# A nanobody against a Rhodospirillales phage integrase family protein

Target sequence: MSRLRERMIEDMTLAGMAPESQRAYLRSVRQLAAYYRRSPDHLGEDDVRTYLVGLVDKGVARGTFKTALFGIKFFFTRTLDVDWDLFKKDDFGFRNRSGCRMPFPMSTSAVCWAA

Starting nanobody, numbered sequentially along the chain: EVQLLESGGGLVQAGDSLRLSCAASGRTSYSKRMGWFRQAPGKEREFVAAINLIIGTTYYADSVKGRFTISRDNAKNTVYLQMNSLKPEDTAIYYCAARTGLVRGSHPDEGGYSYWGQGTQVTVSS

Computed backbone of the complex, before any changes:
């Protein structure tokens, strides 16, 4: 596991993630692996889907679910380079519209204001 | 930086088999996927096959499924393309390519390949 953990850390660092976010994502992958008692690179798309649906069914807090989803998605798509349909719908345009820093975020449109 | 060296191309007859090799050197530890593309005269380069170097998943263009097999030897940093039941339509320059970055997109064969070999000619006569 240490080689894959090291790869994930490298990928998160190259993505510009803060140390706290990196720890949260690593914890999410460890929890997935612990749930199945298997190395996470041996899990398939259906295994991961079942785990995530299970979190929703248990009613975990929205923030808890988002952290689990994003950490697991990062590991499989960025570190393992898989192309599962499960993860293709999670990047909606609202995140893709961040390109300006605004003192007062006012809309869903990308509006840039001189500081 | 990754350097890719193809070998194994040549002239064969329809129905024959041929095996291409692609040896990677340099900073190969960050490569996550390697693949083969081909370009026939007057046509755009097209995807042929790829392999995920971490978990071993393989991907094939529909035109080669069942005839071509991609494989790897991670100890040698080498990827192979076994081409069986070759047809004149398979005639092309075959390029090895490596992907080290994540590609956000719909299909695994849609870009993100940053390193390319010089190509090896495969000619299939009838």
């Amino acid at each position: 596991m240490s080689r894959l953990r090291e790869r994930m850390i490298e990928d998160m660092t190259l993505a510009g993630m803060a140390p706290e976010s990196q720890r949260a994502y690593l914890r999410s992958v460890r929890q997935l692996a612990a749930y199945y008692r298997r190395s996470p690179d041996h899990l398939g798309e259906d295994d991961v889907r079942t785990y995530l649906v299970g979190l929703v069914d248990k009613g975990v807090a929205r923030g808890t679910f988002k952290t689990a989803l994003f950490g697991i998605k990062f590991f499989f798509t960025r570190t393992l380079d898989v192309d599962w349909d499960l993860f293709k719908k999670d990047d909606f345009g609202f995140r893709n519209r961040s390109g300006c820093r605004m003192p007062f975020p006012m809309s869903t449109s990308a509006v840039c204001w001189a500081a | 930086e990754v350097q890719l060296l193809e070998s194994g191309g040549g002239l064969v007859q329809a129905g024959d088999s041929l095996r291409l090799s692609c040896a990677a050197s340099g900073r190969t530890s960050y490569s996550k996927r390697m693949g083969w593309f081909r370009q026939a005269p007057g046509k755009e380069r097209e995807f042929v096959a790829a392999i995920n170097l971490i978990i071993g998943t393989t991907y094939y263009a529909d035109s080669v499924k069942g005839r071509f097999t991609i494989s790897r030897d991670n100890a040698k940093n080498t990827v192979y393309l076994q081409m069986n039941s070759l047809k004149p339509e398979d005639t092309a320059i075959y390029y090895c390519a490596a992907r080290t970055g994540l590609v956000r997109g719909s299909h695994p064969d849609e870009g993100g390949y940053s390193y390319w070999g010089q190509g090896t000619q495969v000619t299939v006569s009838s």

All structures and outcomes described here were computed, not measured.

## Around target Arg78 and Asp81

Step 1 mutated binder arginine 104 to threonine, and predicted binding was essentially unchanged. Arg104, in CDR3, had held its positive charge near target Arg78, whereas threonine rested against that residue without repulsion. Binder Leu102 also gained contact with target Asp11, Leu14 and Ala15, but binder Arg33 lost its salt bridge to target Asp83, which may have offset the benefits. The starting design remained the incumbent.

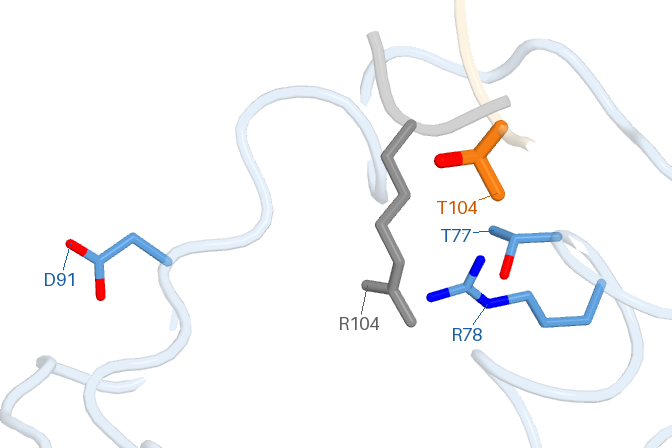
Arginine 104 to threonine beside target Thr77 and Arg78, with the old side chain gray, the new one orange and target residues blue. Throughout, dashed lines are the polar contacts of just the one model drawn; the text follows the consensus of the predictions, so the two can differ.

Step 2 changed binder tyrosine 30 to asparagine, lysine 32 to tyrosine and isoleucine 54 to leucine. Modelled binding was severely impaired, and the variant was dropped without a reliable placement on the target. Tyr30 had only grazed target Glu10, while Ile54 had lain against target Leu80. Lys32 had formed a salt bridge with target Asp11 and a hydrogen bond to the Arg78 backbone. Losing its charge was a plausible cause, though not an isolated one.

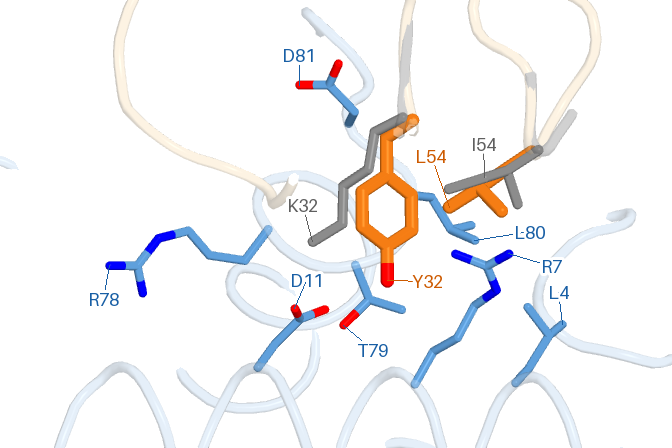
Lysine 32 to tyrosine and isoleucine 54 to leucine, laid onto the earlier pose near target Asp11, Arg78 and Leu80.

Step 3 combined binder arginine 99 to lysine, arginine 104 to threonine and glycine 112 to valine. The computed verdict was stabilizing for binding, and all three entered the new incumbent. Lys99 kept the salt bridge to target Asp81 and added close contact with it, Thr104 settled against target Thr77 and Arg78, and position 112 stayed out of steady contact. Binder Leu102 again reached target Asp11, Leu14 and Ala15, while binder Arg33 lost its bonds to Asp83 and the Asp81 backbone. Since Thr104 alone had been neutral, the gain presumably needed at least one of its companions.

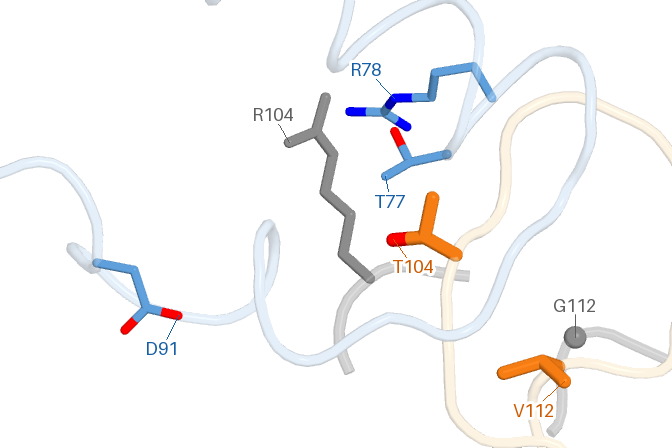
Arginine 104 to threonine and glycine 112 to valine, shown with target Thr77 and Arg78.

## CDR2 and the target backbone at Leu80 and Asp81

Step 4 mutated binder serine 31 to glutamate, asparagine 52 to tyrosine and isoleucine 54 to tyrosine. Compared with the incumbent, this was predicted to reduce affinity sharply, and no dependable complex emerged. Ser31 had made no lasting contact, but Asn52 had hydrogen-bonded to the backbone of target Leu80 and Asp81, and Ile54 had leaned on target Arg7 and Leu80. Bulky rings may not have fitted so near the target's main chain. The mutations were discarded.

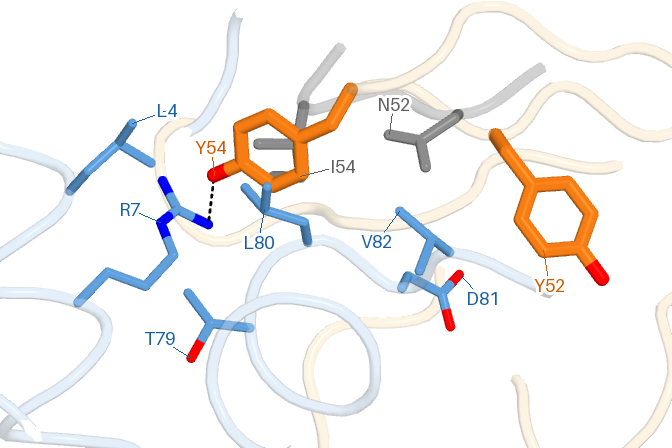
Isoleucine 54 and asparagine 52, each changed to tyrosine, near target Arg7, Leu80 and Asp81.

Step 5 changed binder lysine 32 to glutamine, asparagine 52 to tyrosine and serine 106 to asparagine. Predicted binding fell steeply, with the docking left uncertain, and the incumbent stayed. Ser106 had merely brushed target Asp83. Glutamine could not reproduce the Lys32 salt bridge to target Asp11, and tyrosine removed the amide that had bonded to the Leu80 and Asp81 backbone. Either loss might have been enough.

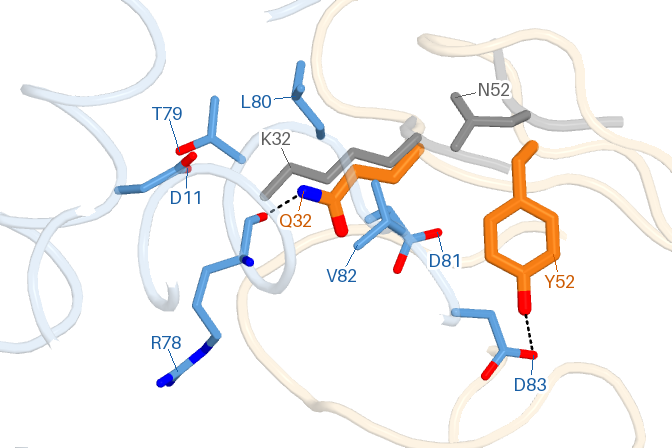
Lysine 32 to glutamine and asparagine 52 to tyrosine, with target Asp11 and the stretch from Arg78 to Asp83.

Step 6 mutated binder asparagine 52 to aspartate, isoleucine 54 to tyrosine, leucine 102 to glycine and threonine 104 to tyrosine. In the model, binding was badly impaired and the orientation unresolved, so none was kept. Aspartate matched asparagine in size, but lacked its hydrogen-bond donor and would have brought negative charge near target Asp81. Glycine removed the side chain that had covered target Asp11, Leu14, Ala15 and Arg78, while the tyrosines replaced compact residues beside target Leu80 and Thr77. The blame could not be apportioned.

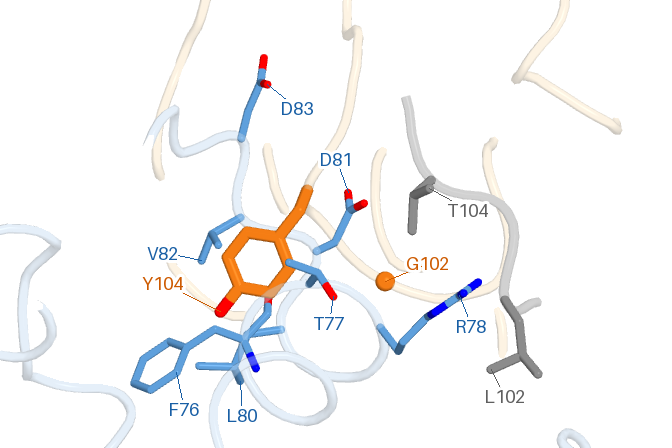
Leucine 102 to glycine and threonine 104 to tyrosine, superimposed on the earlier pose near target Thr77 and Arg78.

## CDR1 and the contacts with target Asp11, Leu14 and Leu80

Step 7 introduced binder lysine 32 to arginine, methionine 34 to isoleucine, histidine 107 to proline and serine 114 to glycine. The set was predicted to be neutral for binding and was not retained. Arg32 preserved lysine's bonds to target Asp11 and the Arg78 backbone, though its charge lay near target Arg7. Pro107 replaced a hydrogen bond to target Asp83 with simple contact, and binder Thr104 slipped off target Thr77. Positions 34 and 114 had no steady contact in either form. Keeping a positive charge at 32 probably helped hold the interface together.

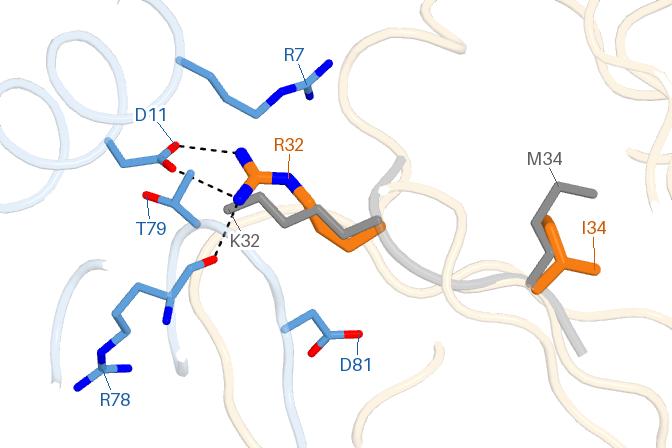
Lysine 32 to arginine and methionine 34 to isoleucine, shown with target Arg7, Asp11 and Arg78.

Step 8 changed binder serine 29 to asparagine, tyrosine 30 to phenylalanine, isoleucine 54 to threonine and leucine 102 to isoleucine. Affinity was predicted to drop relative to the incumbent, which stood. Asn29 kept its backbone hydrogen bond to target Arg7, and Phe30 gained contact with target Leu14. However, Thr54 held only target Leu80, giving up Arg7, and binder Lys32 sat close to the like-charged Arg7. Ile102 lost leucine's contacts with target Asp11, Leu14 and Ala15 and its backbone bond to Arg78, which it now only skimmed. Branching nearer the backbone may have suited this position poorly.

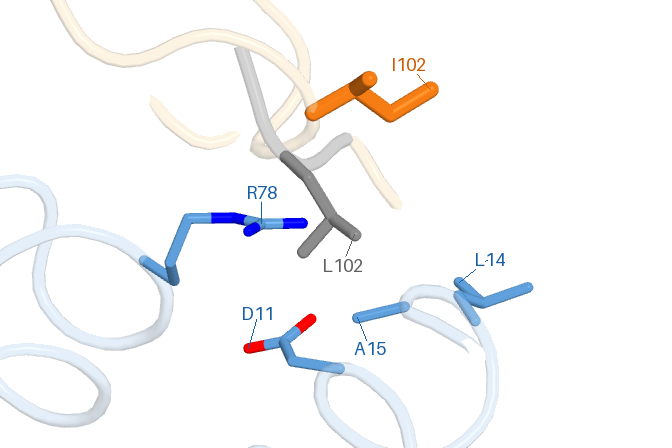
Leucine 102 to isoleucine among target Asp11, Leu14, Ala15 and Arg78.

Step 9 mutated binder isoleucine 55 to leucine alone. Predicted binding increased, and Leu55 joined the incumbent. Both CDR2 side chains nestled against target Leu80. Elsewhere, binder Lys32 gained contact with target Thr79, and binder Leu102 stopped pressing on target Arg78. Leucine's shape may have fitted Leu80 better, but the contacts did not clearly explain the gain.

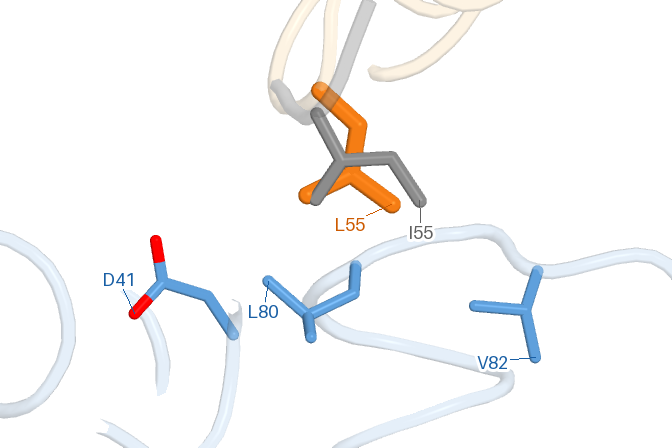
Isoleucine 55 to leucine beside target Asp41, Leu80 and Val82.

Step 10 changed binder tyrosine 30 to isoleucine. Binding was modelled as about the same, and the incumbent was kept. Tyr30 had by then rested on target Glu10 and Leu14, which the smaller isoleucine only just reached. Binder Lys99 also loosened against target Asp81 while keeping its salt bridge. The aromatic ring appeared dispensable.

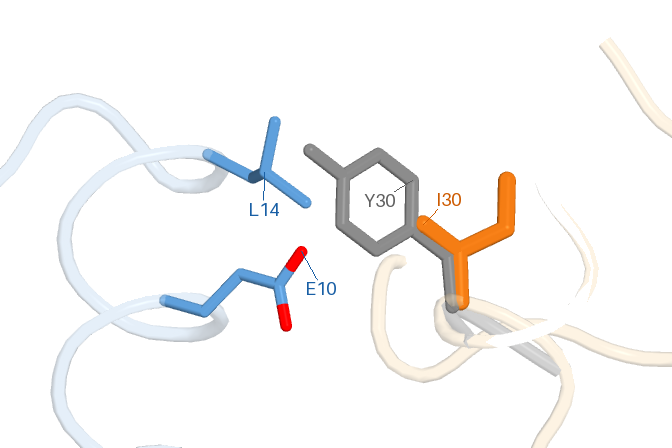
Tyrosine 30 to isoleucine next to target Glu10 and Leu14.

## Target Leu80, Asp81 and their surroundings

Step 11 mutated binder asparagine 52 to phenylalanine, leucine 55 to valine and leucine 102 to phenylalanine. The prediction was strongly destabilizing for binding, with no trustworthy arrangement of the complex, and the set was rejected. Phe52 could not supply asparagine's hydrogen bonds to the target backbone, Val55 shortened the side chain facing target Leu80, and Phe102 enlarged the one facing target Leu14. Every replacement of Asn52 so far had accompanied a large loss, although always alongside other mutations.

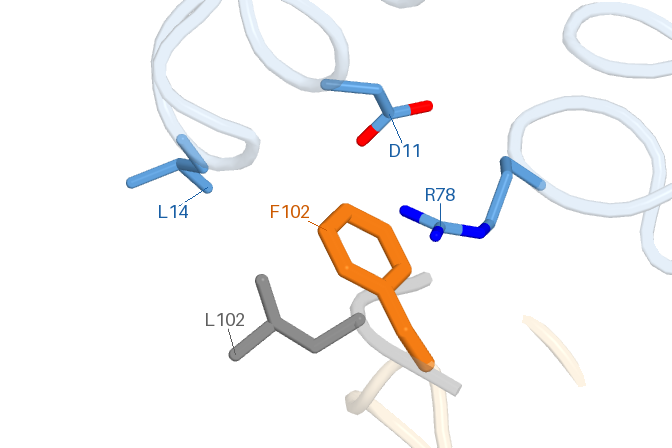
Leucine 102 to phenylalanine near target Asp11, Leu14 and Arg78.

Step 12 changed binder arginine 33 to glycine. Against the incumbent, it was predicted to cut affinity drastically, leaving no credible bound structure, so Arg33 stayed. That CDR1 side chain had lain along target Asp81 and formed a salt bridge with it. Here the loss belonged to a single mutation, and binder Lys99 evidently could not compensate. Lost charge, lost bulk and glycine's flexibility could all have contributed.

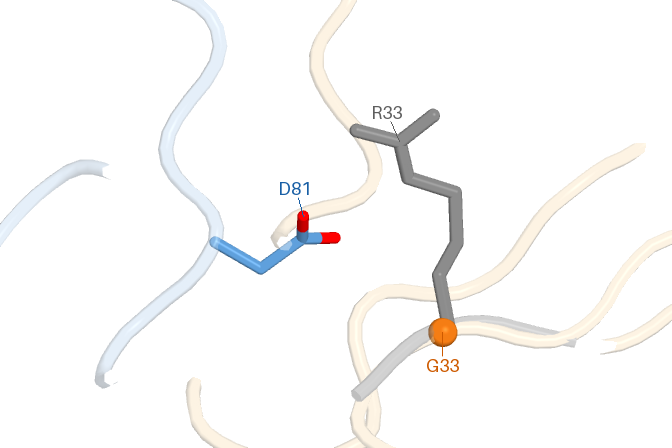
Arginine 33 to glycine, overlaid on the earlier pose at target Asp81.

## Target Arg7 to Leu14, and Thr77 to Thr79

Step 13 combined binder tyrosine 30 to isoleucine, lysine 32 to arginine, valine 103 to threonine and serine 106 to proline. Predicted binding rose, and all four passed into the incumbent. Arg32 formed salt bridges with target Glu10 as well as Asp11. It also lay against Arg7, despite their like charges, and hydrogen-bonded to its backbone, keeping contact with Thr79 but leaving Asp81. Ile30 sat on target Leu14, while positions 103 and 106 still only grazed target Arg78 and Asp83, respectively. Binder Ser29 gained a hydrogen bond to Glu10, and binder His107 lost one to Asp83. The richer CDR1 network was a plausible explanation, but Ile30 and Arg32 had each appeared in neutral variants, so neither could take sole credit.

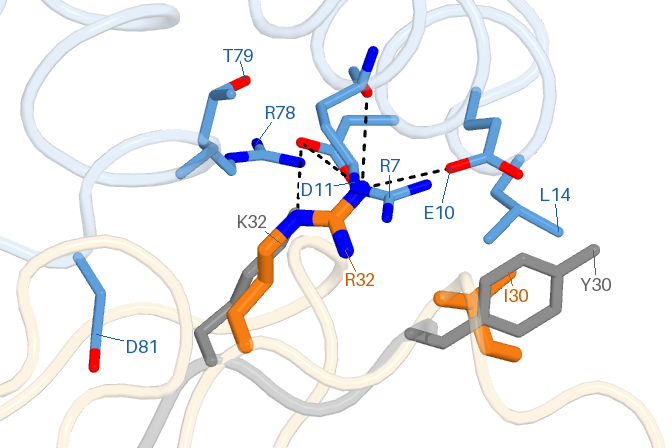
Lysine 32 to arginine and tyrosine 30 to isoleucine, facing target Arg7, Glu10, Asp11 and Leu14.

Step 14 mutated binder threonine 104 to isoleucine. Computed binding was effectively unaltered, and threonine remained. Both side chains rested against target Thr77 and Arg78, suggesting that the hydroxyl was not needed and that extra hydrophobic bulk added little.

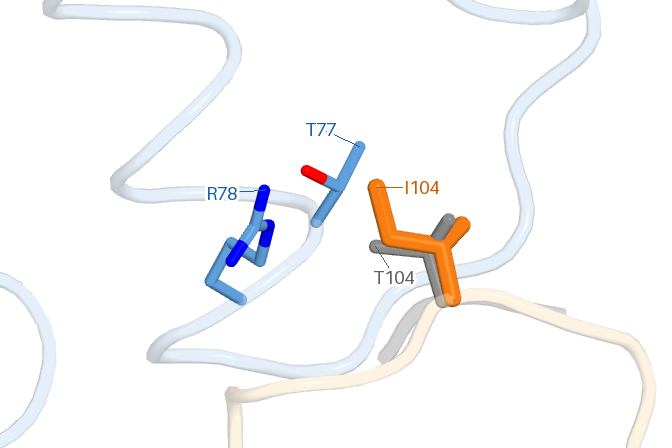
Threonine 104 to isoleucine beside target Thr77 and Arg78.

Step 15 changed binder isoleucine 30 to leucine, arginine 32 to tyrosine, leucine 102 to threonine and threonine 104 to isoleucine. The modelled effect was heavily destabilizing for binding, and the incumbent held. Tyr32 touched target Arg7, Asp11, Arg78, Thr79 and Asp81 and hydrogen-bonded to Asp11, but could form no salt bridges. Leu30 and Thr102 both left target Leu14, Ile104 kept only Arg78, and binder Ser29 lost its bond to Glu10. New hydrogen bonds from binder His107 to target Asp83 did not make up the difference. Losing charge pairing and the cover over Leu14 together probably accounted for the decline.

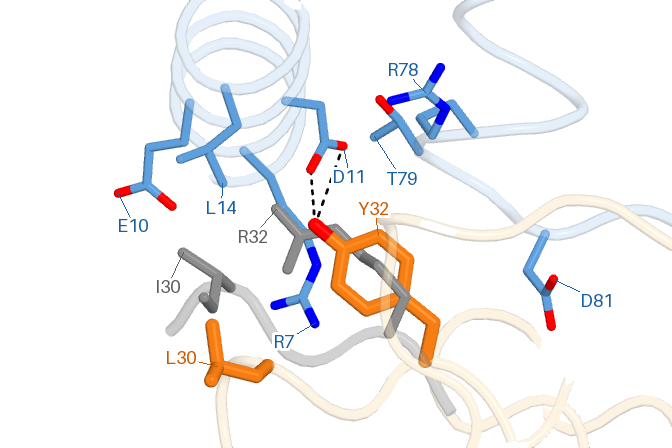
Arginine 32 to tyrosine and isoleucine 30 to leucine, with target Arg7, Glu10, Asp11 and Leu14.

## The whole interface

The best design came from step 13 and carried the mutations of steps 3, 9 and 13. It was predicted to bind far better than the start, with a confidently modelled interface.

Final sequence: EVQLLESGGGLVQAGDSLRLSCAASGRTSISRRMGWFRQAPGKEREFVAAINLILGTTYYADSVKGRFTISRDNAKNTVYLQMNSLKPEDTAIYYCAAKTGLTTGPHPDEGVYSYWGQGTQVTVSS

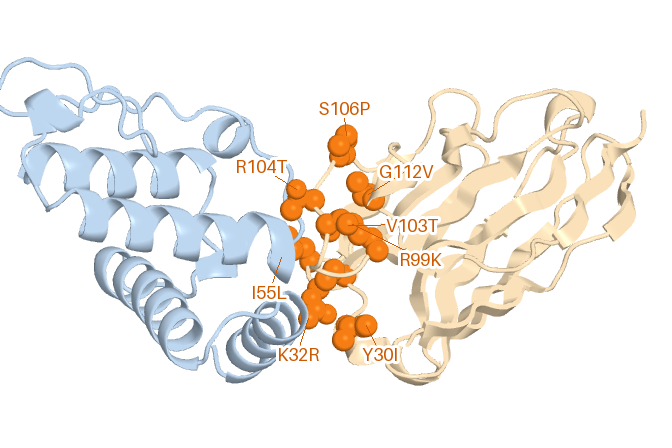
The final complex, with the target pale blue, the binder pale orange and side chains that differ from the start as orange spheres.

The predictions favored positive binder side chains facing the target's acidic residues: arginine or lysine at 32 for Asp11, with arginine able to reach Glu10 too, and Arg33 with Lys99 for Asp81. They favored a small neutral amide at binder 52 to bond with the backbone of target Leu80 and Asp81. Aliphatic side chains suited the nonpolar contacts, with binder Leu55 on target Leu80, Ile54 on Arg7, and Leu102 and Ile30 on Leu14. At binder 104, threonine or isoleucine served equally against target Thr77 and Arg78, while bonds to target Asp83 appeared expendable.

The clearest change to avoid was stripping the side chain from binder Arg33. The predictions also disfavored an uncharged residue at 32, aromatic or acidic residues at 52, and replacements for Ile54 or Leu102, although that evidence came only from combined mutations.